# Antibody Fv substitutions against a putative excisionase from Hyphomicrobiales

Target, a putative excisionase or one domain of it: MDNYKTIVSISEIAHEYGVSRTTIYAEIKAKRLTAKKLGNRTLIRRTDAEAWYAALPDLDTSREAA

Starting Fv, numbered sequentially along each chain: VH: EVQLQQSGPELVKPGASVKMSCKASGYTSTNAFVNWVKQSHGKSLEWIGRIYVKVDKTFYNQKFKGKATLTVDKSSRTAHMELRSLTSADSALYFCVRRDLDDPYGTAYWGQGTTVTVSS VL: DILLTQSPAILSVSPGERVSFSCRASQSVSSVFHWYQQRTNGSPRLVIKYASTLDSGIPSRFSGSGSGTDFTLSINSVESEDIADYYCQQDINLRSTFGGGTKLEIK

Backbone model:
Amino acid sequence: MDNYKTIVSISEIAHEYGVSRTTIYAEIKAKRLTAKKLGNRTLIRRTDAEAWYAALPDLDTSREAA
Amino acid sequence: EVQLQQSGPELVKPGASVKMSCKASGYTSTNAFVNWVKQSHGKSLEWIGRIYVKVDKTFYNQKFKGKATLTVDKSSRTAHMELRSLTSADSALYFCVRRDLDDPYGTAYWGQGTTVTVSS
Amino acid sequence: DILLTQSPAILSVSPGERVSFSCRASQSVSSVFHWYQQRTNGSPRLVIKYASTLDSGIPSRFSGSGSGTDFTLSINSVESEDIADYYCQQDINLRSTFGGGTKLEIK
């Protein structure tokens, strides 16, 4: 792997965020997670993954407001 | 090149509040995090929290919930942090730290810091 | 909270020597781990991101390694401009913490 790599695989993102590869594919298909294809490989920028994770709904306190 | 200009030093009394600002210039986008970091007298760094500018969503260190409030004004490219109920423990140097998520290298830019001095 | 323990508190070296900074996390942070340099009277600046990737403009004498809980920043030939405090940061789960810092001195 290159030392300057800011692009990660689906497996790396799944591991780092504690989710399944299936979940990552579903988020890409739903266009909530930006990804690019290079042949058969799916490439994800780390900054796009950070934006995706930050935008996920909060678990929580909204049940009191609803 | 992104530059961050923080508001000037604050000398305040215990119990008061202070609101400091962090204005971005140069290239900026709303797809960014603005973090706030406290540096105490012993040079230790504490992460206070961050705001994701694009959707105006905040994430706080639990120690600073109720103490700090983070906001952003997208039109002026200015982030704010308010510290309330100040005590001498709040005397410190406060940095804003910006990361633009459209920058593929993910570079972090630091402001010059705002000094807060709480004195009776 | 994920504690980051930096050691030693002070490193004293001669110019041209290799130096290594250690940081240990209380639980795994994968590679979501960064190193910062802060010179006297300056703001911190990012040196190494994601454990091993140099930030733009950082000299190649800096390198980073590790994953999980044990991380190392290295300078393979210290120069006088490298005199600074060095801090580690973990950023897993959008809730960050910093280590206590290591001061680099020149003998």
């Amino acid at each position: 792997m290159d030392n300057y790599k800011t692009i990660v695989s689906i497996s790396e993102i799944a591991h780092e965020y504690g989710v399944s590869r299936t979940t990552i594919y579903a988020e890409i298909k739903a266009k909530r997670l930006t990804a690019k294809k290079l042949g058969n490989r799916t490439l994800i920028r780390r900054t796009d993954a950070e934006a995706w994770y930050a935008a996920l709904p909060d678990l929580d306190t909204s049940r009191e407001a609803a | 090149e992104v530059q961050l200009q923080q508001s000037g030093p604050e000398l305040v009394k215990p119990g008061a509040s202070v609101k400091m600002s962090c204005k971005a210039s140069g290239y900026t986008s709303t797809n960014a995090f603005v973090n706030w970091v406290k540096q105490s007298h012993g040079k230790s760094l504490e992460w206070i929290g961050r705001i994701y500018v694009k959707v105006d969503k905040t994430f706080y260190n639990q120690k600073f919930k109720g103490k700090a409030t983070l906001t952003v004004d997208k039109s002026s490219r200015t982030a704010h942090m308010e510290l309330r109920s100040l005590t001498s423990a709040d005397s410190a140097l406060y940095f804003c730290v910006r990361r633009d998520l459209d920058d593929p290298y993910g570079t972090a830019y630091w402001g010059q810091g705002t000094t807060v001095t709480v004195s009776s | 909270d994920i504690l980051l323990t930096q050691s030693p508190a002070i490193l004293s070296v001669s110019p041209g020597e290799r130096v290594s900074f250690s940081c240990r996390a209380s639980q795994s942070v994968s590679s979501v781990f960064h190193w910062y340099q802060q010179r006297t009277n300056g703001s911190p600046r990012l040196v190494i991101k994601y454990a091993s990737t140099l930030d733009s403009g950082i000299p190649s004498r800096f390198s980073g390694s590790g994953s999980g809980t044990d991380f190392t920043l290295s300078i393979n030939s210290v120069e006088s401009e490298d005199i600074a405090d060095y801090y580690c940061q973990q950023d897993i789960n959008l809730r960050s913490t910093f280590g206590g810092g290591t001061k680099l001195e020149i003998k």

All structures here are computed rather than measured, so every effect on binding is a prediction.

## 1. VH F33Q, Y52M, K57L and F59L

The starting Fv is the first template. Its VH F33 lies against target E50 and A54, VH Y52 covers target A51, A54 and A55, and VH F59 meets target A54. VH K57 hydrogen-bonds to the target L56 backbone and pairs with target D58.

Replacing all four gives a large predicted loss, and the mutant cannot be placed reliably on the target. Removing three aromatic rings and a charged anchor probably costs too much, though their shares cannot be separated.

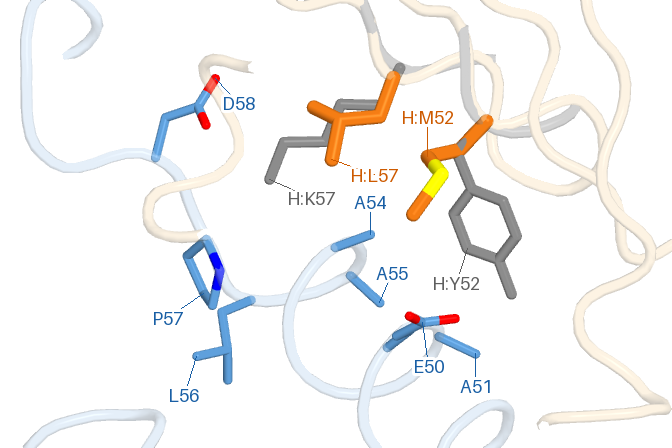
VH K57L and Y52M near target A51, A54, A55, L56 and D58, with the mutant overlaid on the template's pose (old side chains gray, new ones orange, target residues blue). These views use one predicted model apiece and draw its polar contacts as dashes; the text goes by what most predictions agree on, which may be fewer bonds.

## 2. VH F59R and L101F

VH F59 touches target A54. VH L101 rests against target T47 and A51, and its backbone hydrogen-bonds to that threonine.

The modelled interaction gets much weaker, and no dependable pose emerges. A charge may suit the alanine surface poorly, or the new ring may not fit where leucine does.

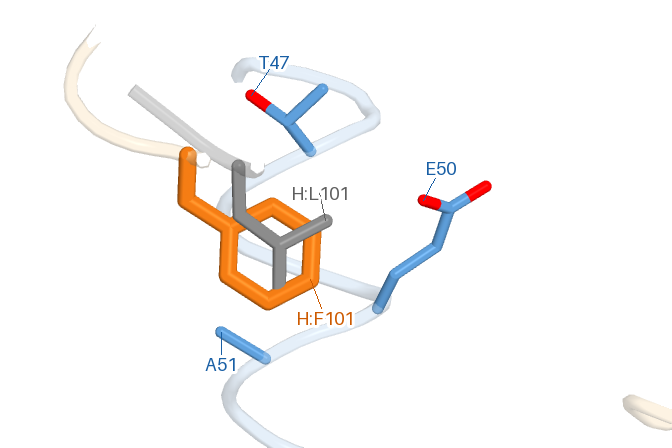
VH L101F beside target T47, E50 and A51.

## 3. VL N93G

VL N93, in CDR-L3, only grazes target Y53.

Glycine here is predicted to be helpful, and the mutant becomes the template. VL G93 makes just faint contact with target E16, Y17 and Y53, but VL V32 and I92 now reach target E16, and VH P104 meets target R45. Removing the side chain probably lets the neighboring residues settle closer.

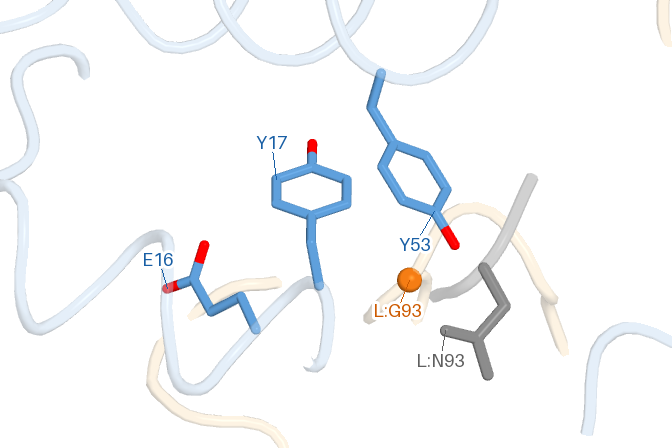
VL N93G with target E16, Y17 and Y53.

## 4. VH Y52F and VL I92V

VH Y52 spans target A51, A54 and A55, while VL I92 leans on target E16.

The mutant is expected to be a weaker binder and is set aside. VH F52 no longer reaches target A55, and VL V92 hardly meets target E16. VH F33 and VL Y50 also lose contacts with target E50. Trimming these side chains may loosen the fit, though neither change is tested alone.

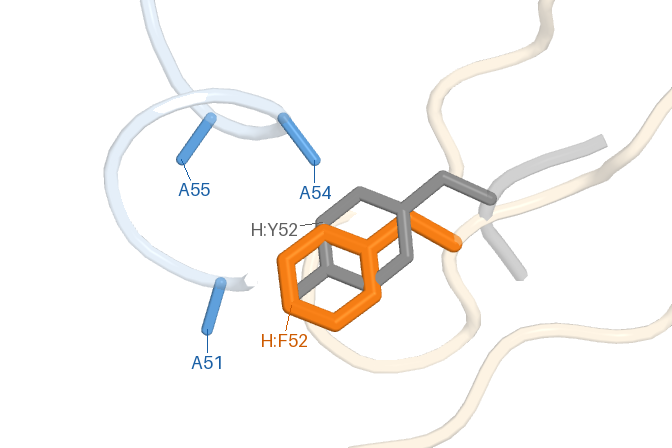
VH Y52F over target A51, A54 and A55.

## 5. VH P104D and VL G93N

VH P104 sits against target R45, and VL G93 lies loosely by target E16, Y17 and Y53.

The pair brings a predicted loss, so the template stands. VH D104 forms a salt bridge with target R45, but VL V32 and I92 come away from target E16. These are contacts that arrived with glycine, which suggests that restoring asparagine undoes the closer fit.

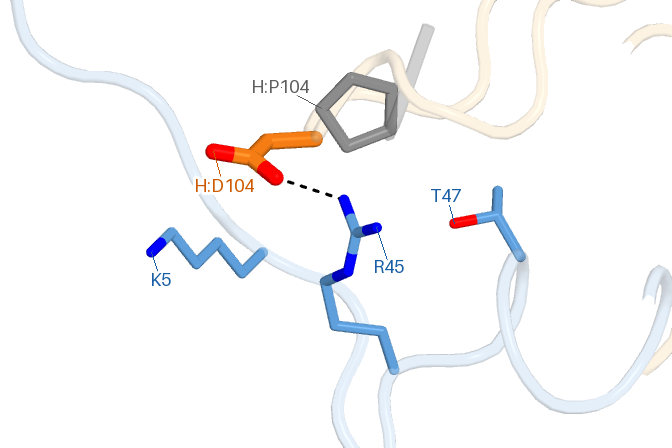
VH P104D with target K5, R45 and T47.

## 6. VH K57R and Y105D, VL V32R and T53Y

VH K57 hydrogen-bonds to the target L56 backbone, and VL V32 touches target E16. VH Y105 and VL T53 merely brush target T6 and K5, respectively.

The modelled interaction gets stronger, and all four substitutions enter the template. In a shifted pose, VH R57 bonds to the target A55 backbone, and VH V55 also meets that alanine. VL R32 keeps contact with target E16 and forms a salt bridge with target E50, despite the like charge of target R46 nearby. VL Y53 lies against target K5, while VH D105 has no lasting contact. VH F59 and P104 lose theirs. The longer side chains may engage more of the target, but no single one can be credited.

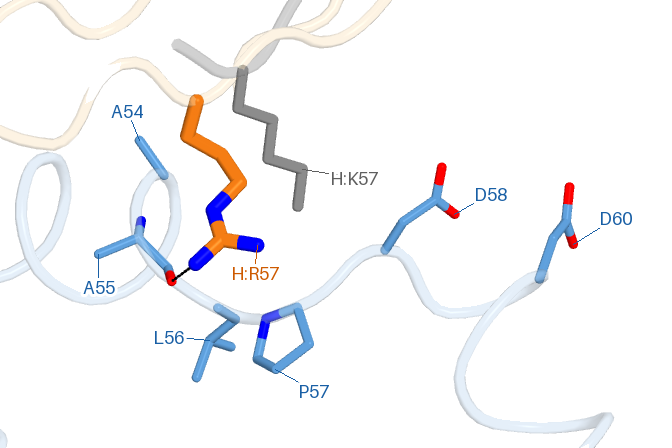
VH K57R near target A54, A55, L56 and D58.

## 7. VH R57V and VL L94Y

VH R57 bonds to the target A55 backbone, and VL L94 nestles among target Y17, E50 and Y53.

A large predicted loss follows, with no trustworthy placement of the mutant. Valine cannot supply the side-chain hydrogen bond, and tyrosine may be too bulky for the leucine's niche. Either could be responsible.

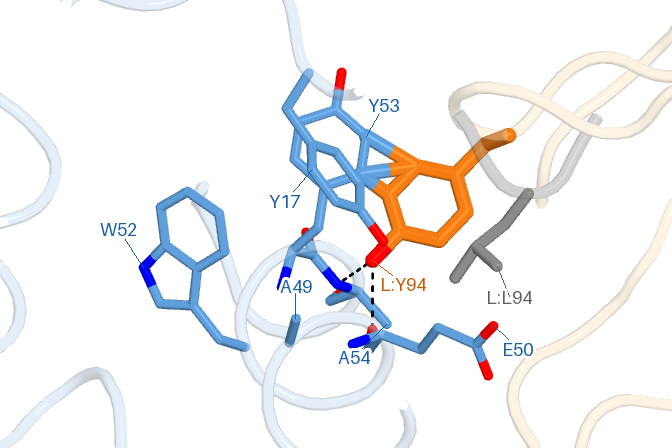
VL L94Y among target Y17, E50, Y53 and A54.

## 8. VL S30G and R32A

VL S30 touches and hydrogen-bonds to target E16. VL R32 contacts the same glutamate and bridges to target E50, close to target R46.

The pair is predicted to be harmless but no improvement, and the template is kept. Both small residues make only marginal contact. The pose shifts, the VL S31 backbone bonds to target E16, and VH F59 and P104 meet target A54 and N3. These contacts, and relief of the repulsion from target R46, may offset the missing salt bridge.

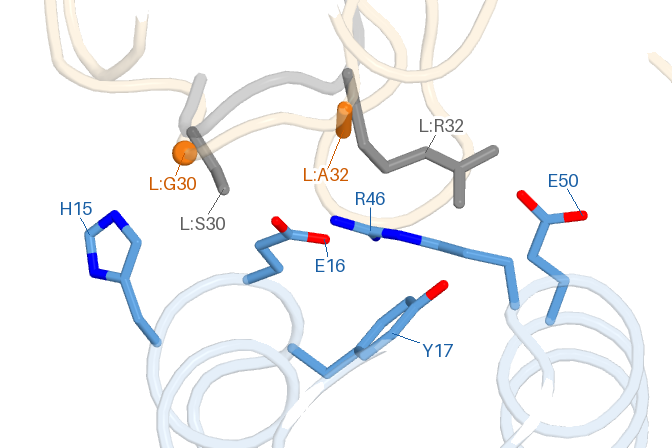
VL R32A and S30G with target H15, E16, R46 and E50.

## 9. VL S30N and S31D

VL S30 hydrogen-bonds to target E16, whereas VL S31 has only slight contact with target R46.

This mutant is expected to be a stronger binder and takes over as the template. VL N30 hydrogen-bonds to both target H15 and E16, and VL D31 forms a salt bridge with target R46. VL Y53 trades target K5 for N3. The added polar contacts plausibly outweigh the aspartate's closeness to target E16 and the loss of a hydrogen bond between VL Y50 and target E50.

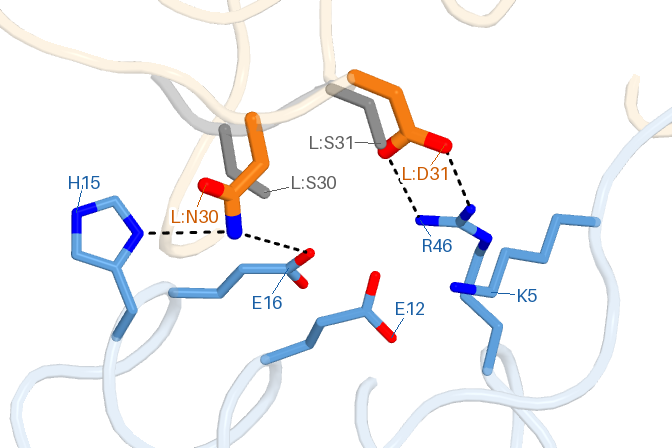
VL S30N and S31D near target H15, E16 and R46.

## 10. VH R99K and VL I92Y

VH R99 forms a salt bridge with target E50, and VL I92 rests on target E16.

Together the substitutions are predicted to be very harmful. VH K99 keeps the bridge, and VL Y92 retains target E16 while bonding to target H15. However, VL N30 loses its own bond to that histidine, and VH F33 leaves target E50. The tyrosine may displace a useful partner, though these exchanges do not fully explain so large an effect.

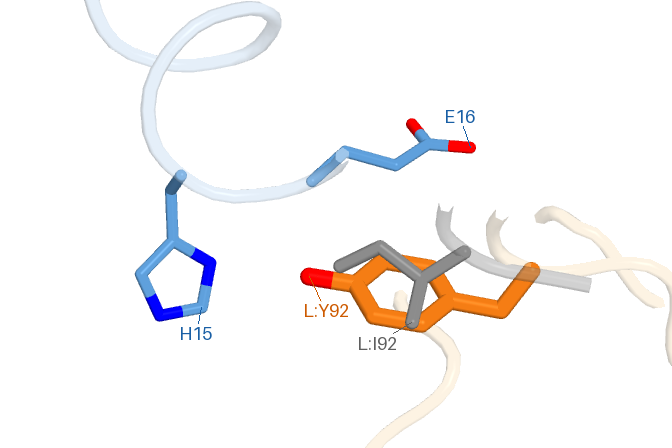
VL I92Y beside target H15 and E16.

## 11. VH F33N, VL N30R, Y50I and L94D

VH F33 covers target E50 and A54, and VL N30 bonds to target H15 and E16. VL Y50 lies against target Y4 and R46, and VL L94 against target Y17 and E50.

The modelled interaction becomes far weaker, and the pose is too uncertain to interpret. Three large nonpolar or aromatic contacts are altered at once, and VL D94 would put a negative charge by target E50. Any of these could contribute.

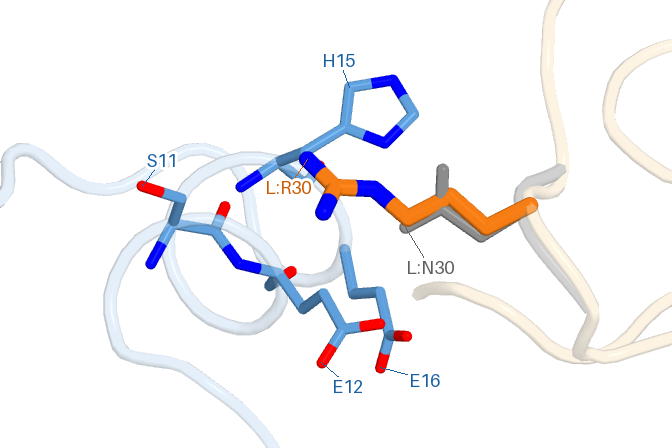
VL N30R near target E12, H15 and E16, with the mutant overlaid on the template's pose.

## 12. VH F33N

This mutant changes only VH F33, whose ring lies over target E50 and A54.

It is expected to be a much weaker binder. VH N33 hydrogen-bonds to target E50, and VH Y52 moves toward that glutamate, giving up target A51 and A55. The ring seems to provide packing, and support for the tyrosine, that a polar bond cannot replace.

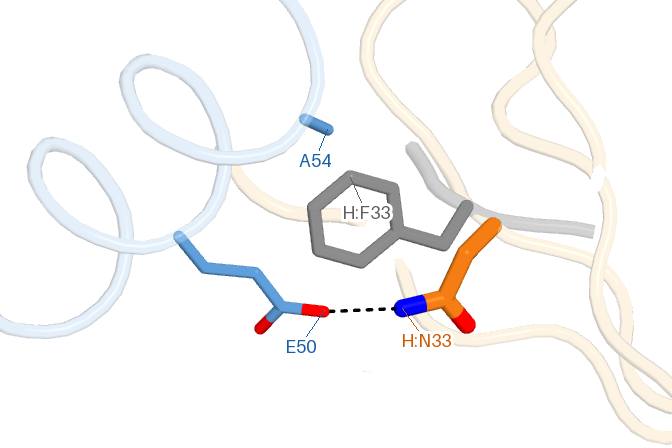
VH F33N with target E50 and A54.

## 13. VL R32K and I92S

Both VL R32 and I92 touch target E16, and the arginine also pairs with target E50.

The result is a large predicted loss. VL K32 bridges to both glutamates, but VL S92 scarcely reaches target E16. The pose shifts, separating VH F33 from target E50 and breaking the bond between VL N30 and target H15. An extra salt bridge apparently cannot make up for the disturbed fit.

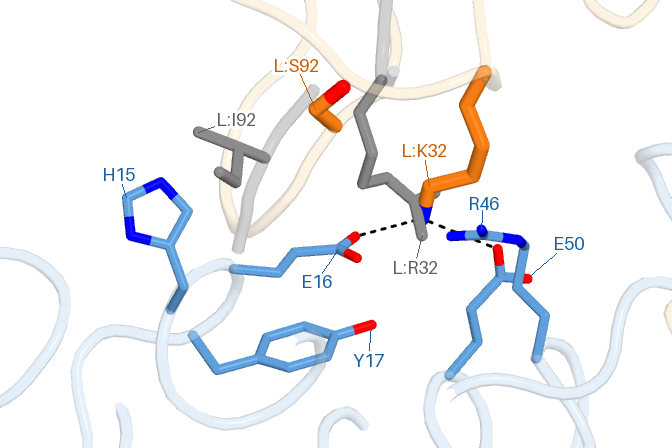
VL R32K and I92S with target H15, E16, R46 and E50.

## 14. VH R57L

VH R57 donates a hydrogen bond to the target A55 backbone.

Leucine alone is predicted to be very harmful, and the mutant finds no convincing pose. This agrees with mutants 1 and 7, which also make this position aliphatic. Backbone carbonyls at the end of the target helix probably call for a long, positively charged donor.

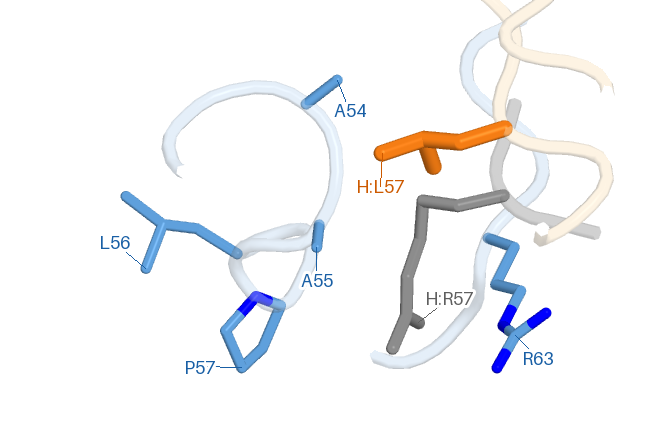
VH R57L near target A54, A55, L56 and P57.

## 15. VH R99N and VL D31E

VH R99 pairs with target E50. VL D31 pairs with target R46 while sitting near target E16.

The modelled interaction gets weaker, and the template is unchanged. VH N99 has no stable target contact, and VL E31 ends up near the like charge of target E12 instead of bridging to target R46. Losing both salt bridges is the likely cause, although VH F33 also slips off target E50.

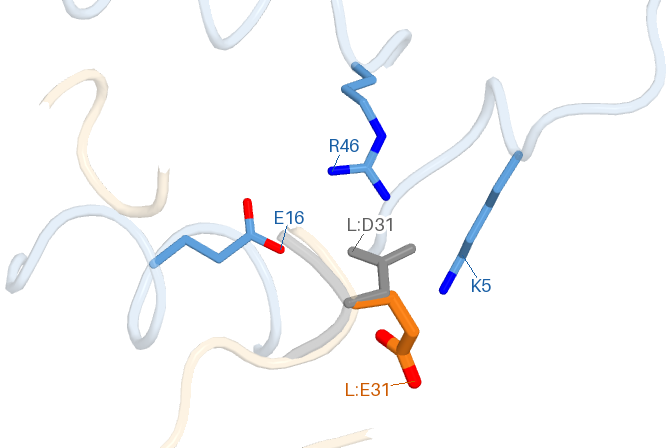
VL D31E with target K5, E16 and R46.

## 16. VH Y52I and G106M, VL S28G and Y53L

VH Y52 covers target A51, A54 and A55, and VL Y53 lies against target N3 and Y4. VH G106 and VL S28 only skim target Y4 and H15, respectively.

The predicted loss is large, and the mutant's position on the target is unresolved. The two tyrosines make the substantial contacts, so their removal is the likeliest cause, though methionine could also crowd CDR-H3.

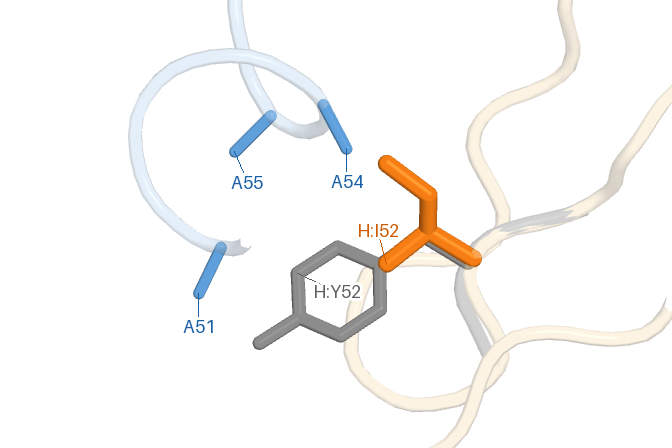
VH Y52I over target A51, A54 and A55, with the mutant overlaid on the template's pose.

## 17. VL R32K

VL R32 touches target E16 and bridges to target E50, with target R46 close by.

With lysine as its only change, the mutant is expected to be a much weaker binder. VL K32 pairs with target E16 instead of E50 and remains near target R46. VH F33 loses target E50, and VH Y52 loses target A55. The missing bridge is an incomplete explanation, since mutant 13 keeps it and fares poorly, while mutant 8 lacks it without harm. Lysine may instead favor a pose that spoils the VH packing.

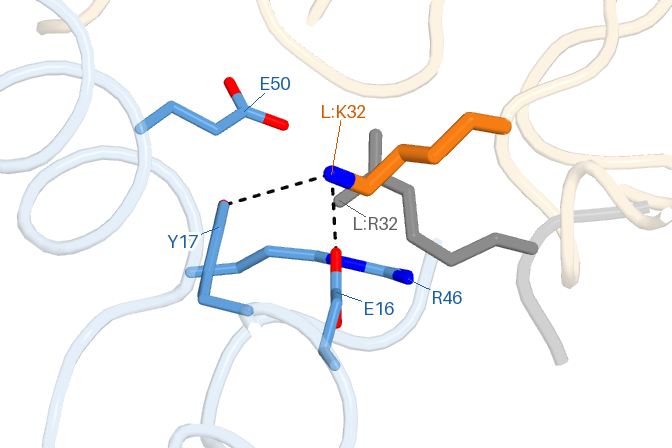
VL R32K among target E16, Y17, R46 and E50.

## Best design and what the target favors

Mutant 9 is the best design overall, carrying VH K57R and Y105D with VL S30N, S31D, V32R, T53Y and N93G. It is predicted to bind far better than the starting Fv, with moderate confidence in the modelled interface.

Final sequence: VH: EVQLQQSGPELVKPGASVKMSCKASGYTSTNAFVNWVKQSHGKSLEWIGRIYVKVDRTFYNQKFKGKATLTVDKSSRTAHMELRSLTSADSALYFCVRRDLDDPDGTAYWGQGTTVTVSS VL: DILLTQSPAILSVSPGERVSFSCRASQSVNDRFHWYQQRTNGSPRLVIKYASYLDSGIPSRFSGSGSGTDFTLSINSVESEDIADYYCQQDIGLRSTFGGGTKLEIK

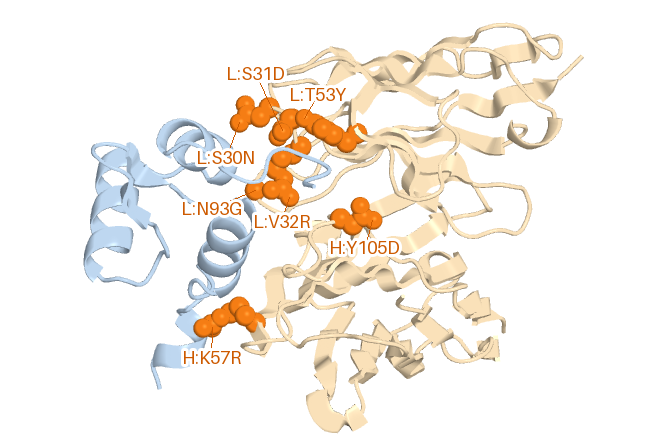
The whole final complex, with the target pale blue, the binder pale orange and side chains that differ from the start shown as orange spheres.

The predictions favor broad nonpolar cover of the target helix bearing T47, E50, A51, A54 and A55, supplied by aromatic VH F33 and Y52 together with VH V55 and L101. VH F33 has direct support from a single substitution, and its contact with target E50 is repeatedly lost in weaker mutants. At the helix end, VH position 57 favors a long, basic hydrogen-bond donor such as arginine.

Around this patch, the best model pairs target E50 with VH R99 and VL R32, and target R46 with VL D31, although the VL R32 bridge appears replaceable. Target H15 and E16 take hydrogen bonds from VL N30. Glycine at VL 93 allows a close approach, with its backbone bonded to that of target E16, flanked by nonpolar VL I92 and L94. Aromatic VL Y50 and Y53 cover target N3, Y4 and R46 between them.

The predictions argue against a small polar residue at VH 33, an aliphatic one at VH 57 and lysine at VL 32. Mutants that shrink VH Y52 or VL I92 also fare poorly, though always alongside other changes. A new salt bridge or hydrogen bond is not favored when it comes at the cost of existing packing.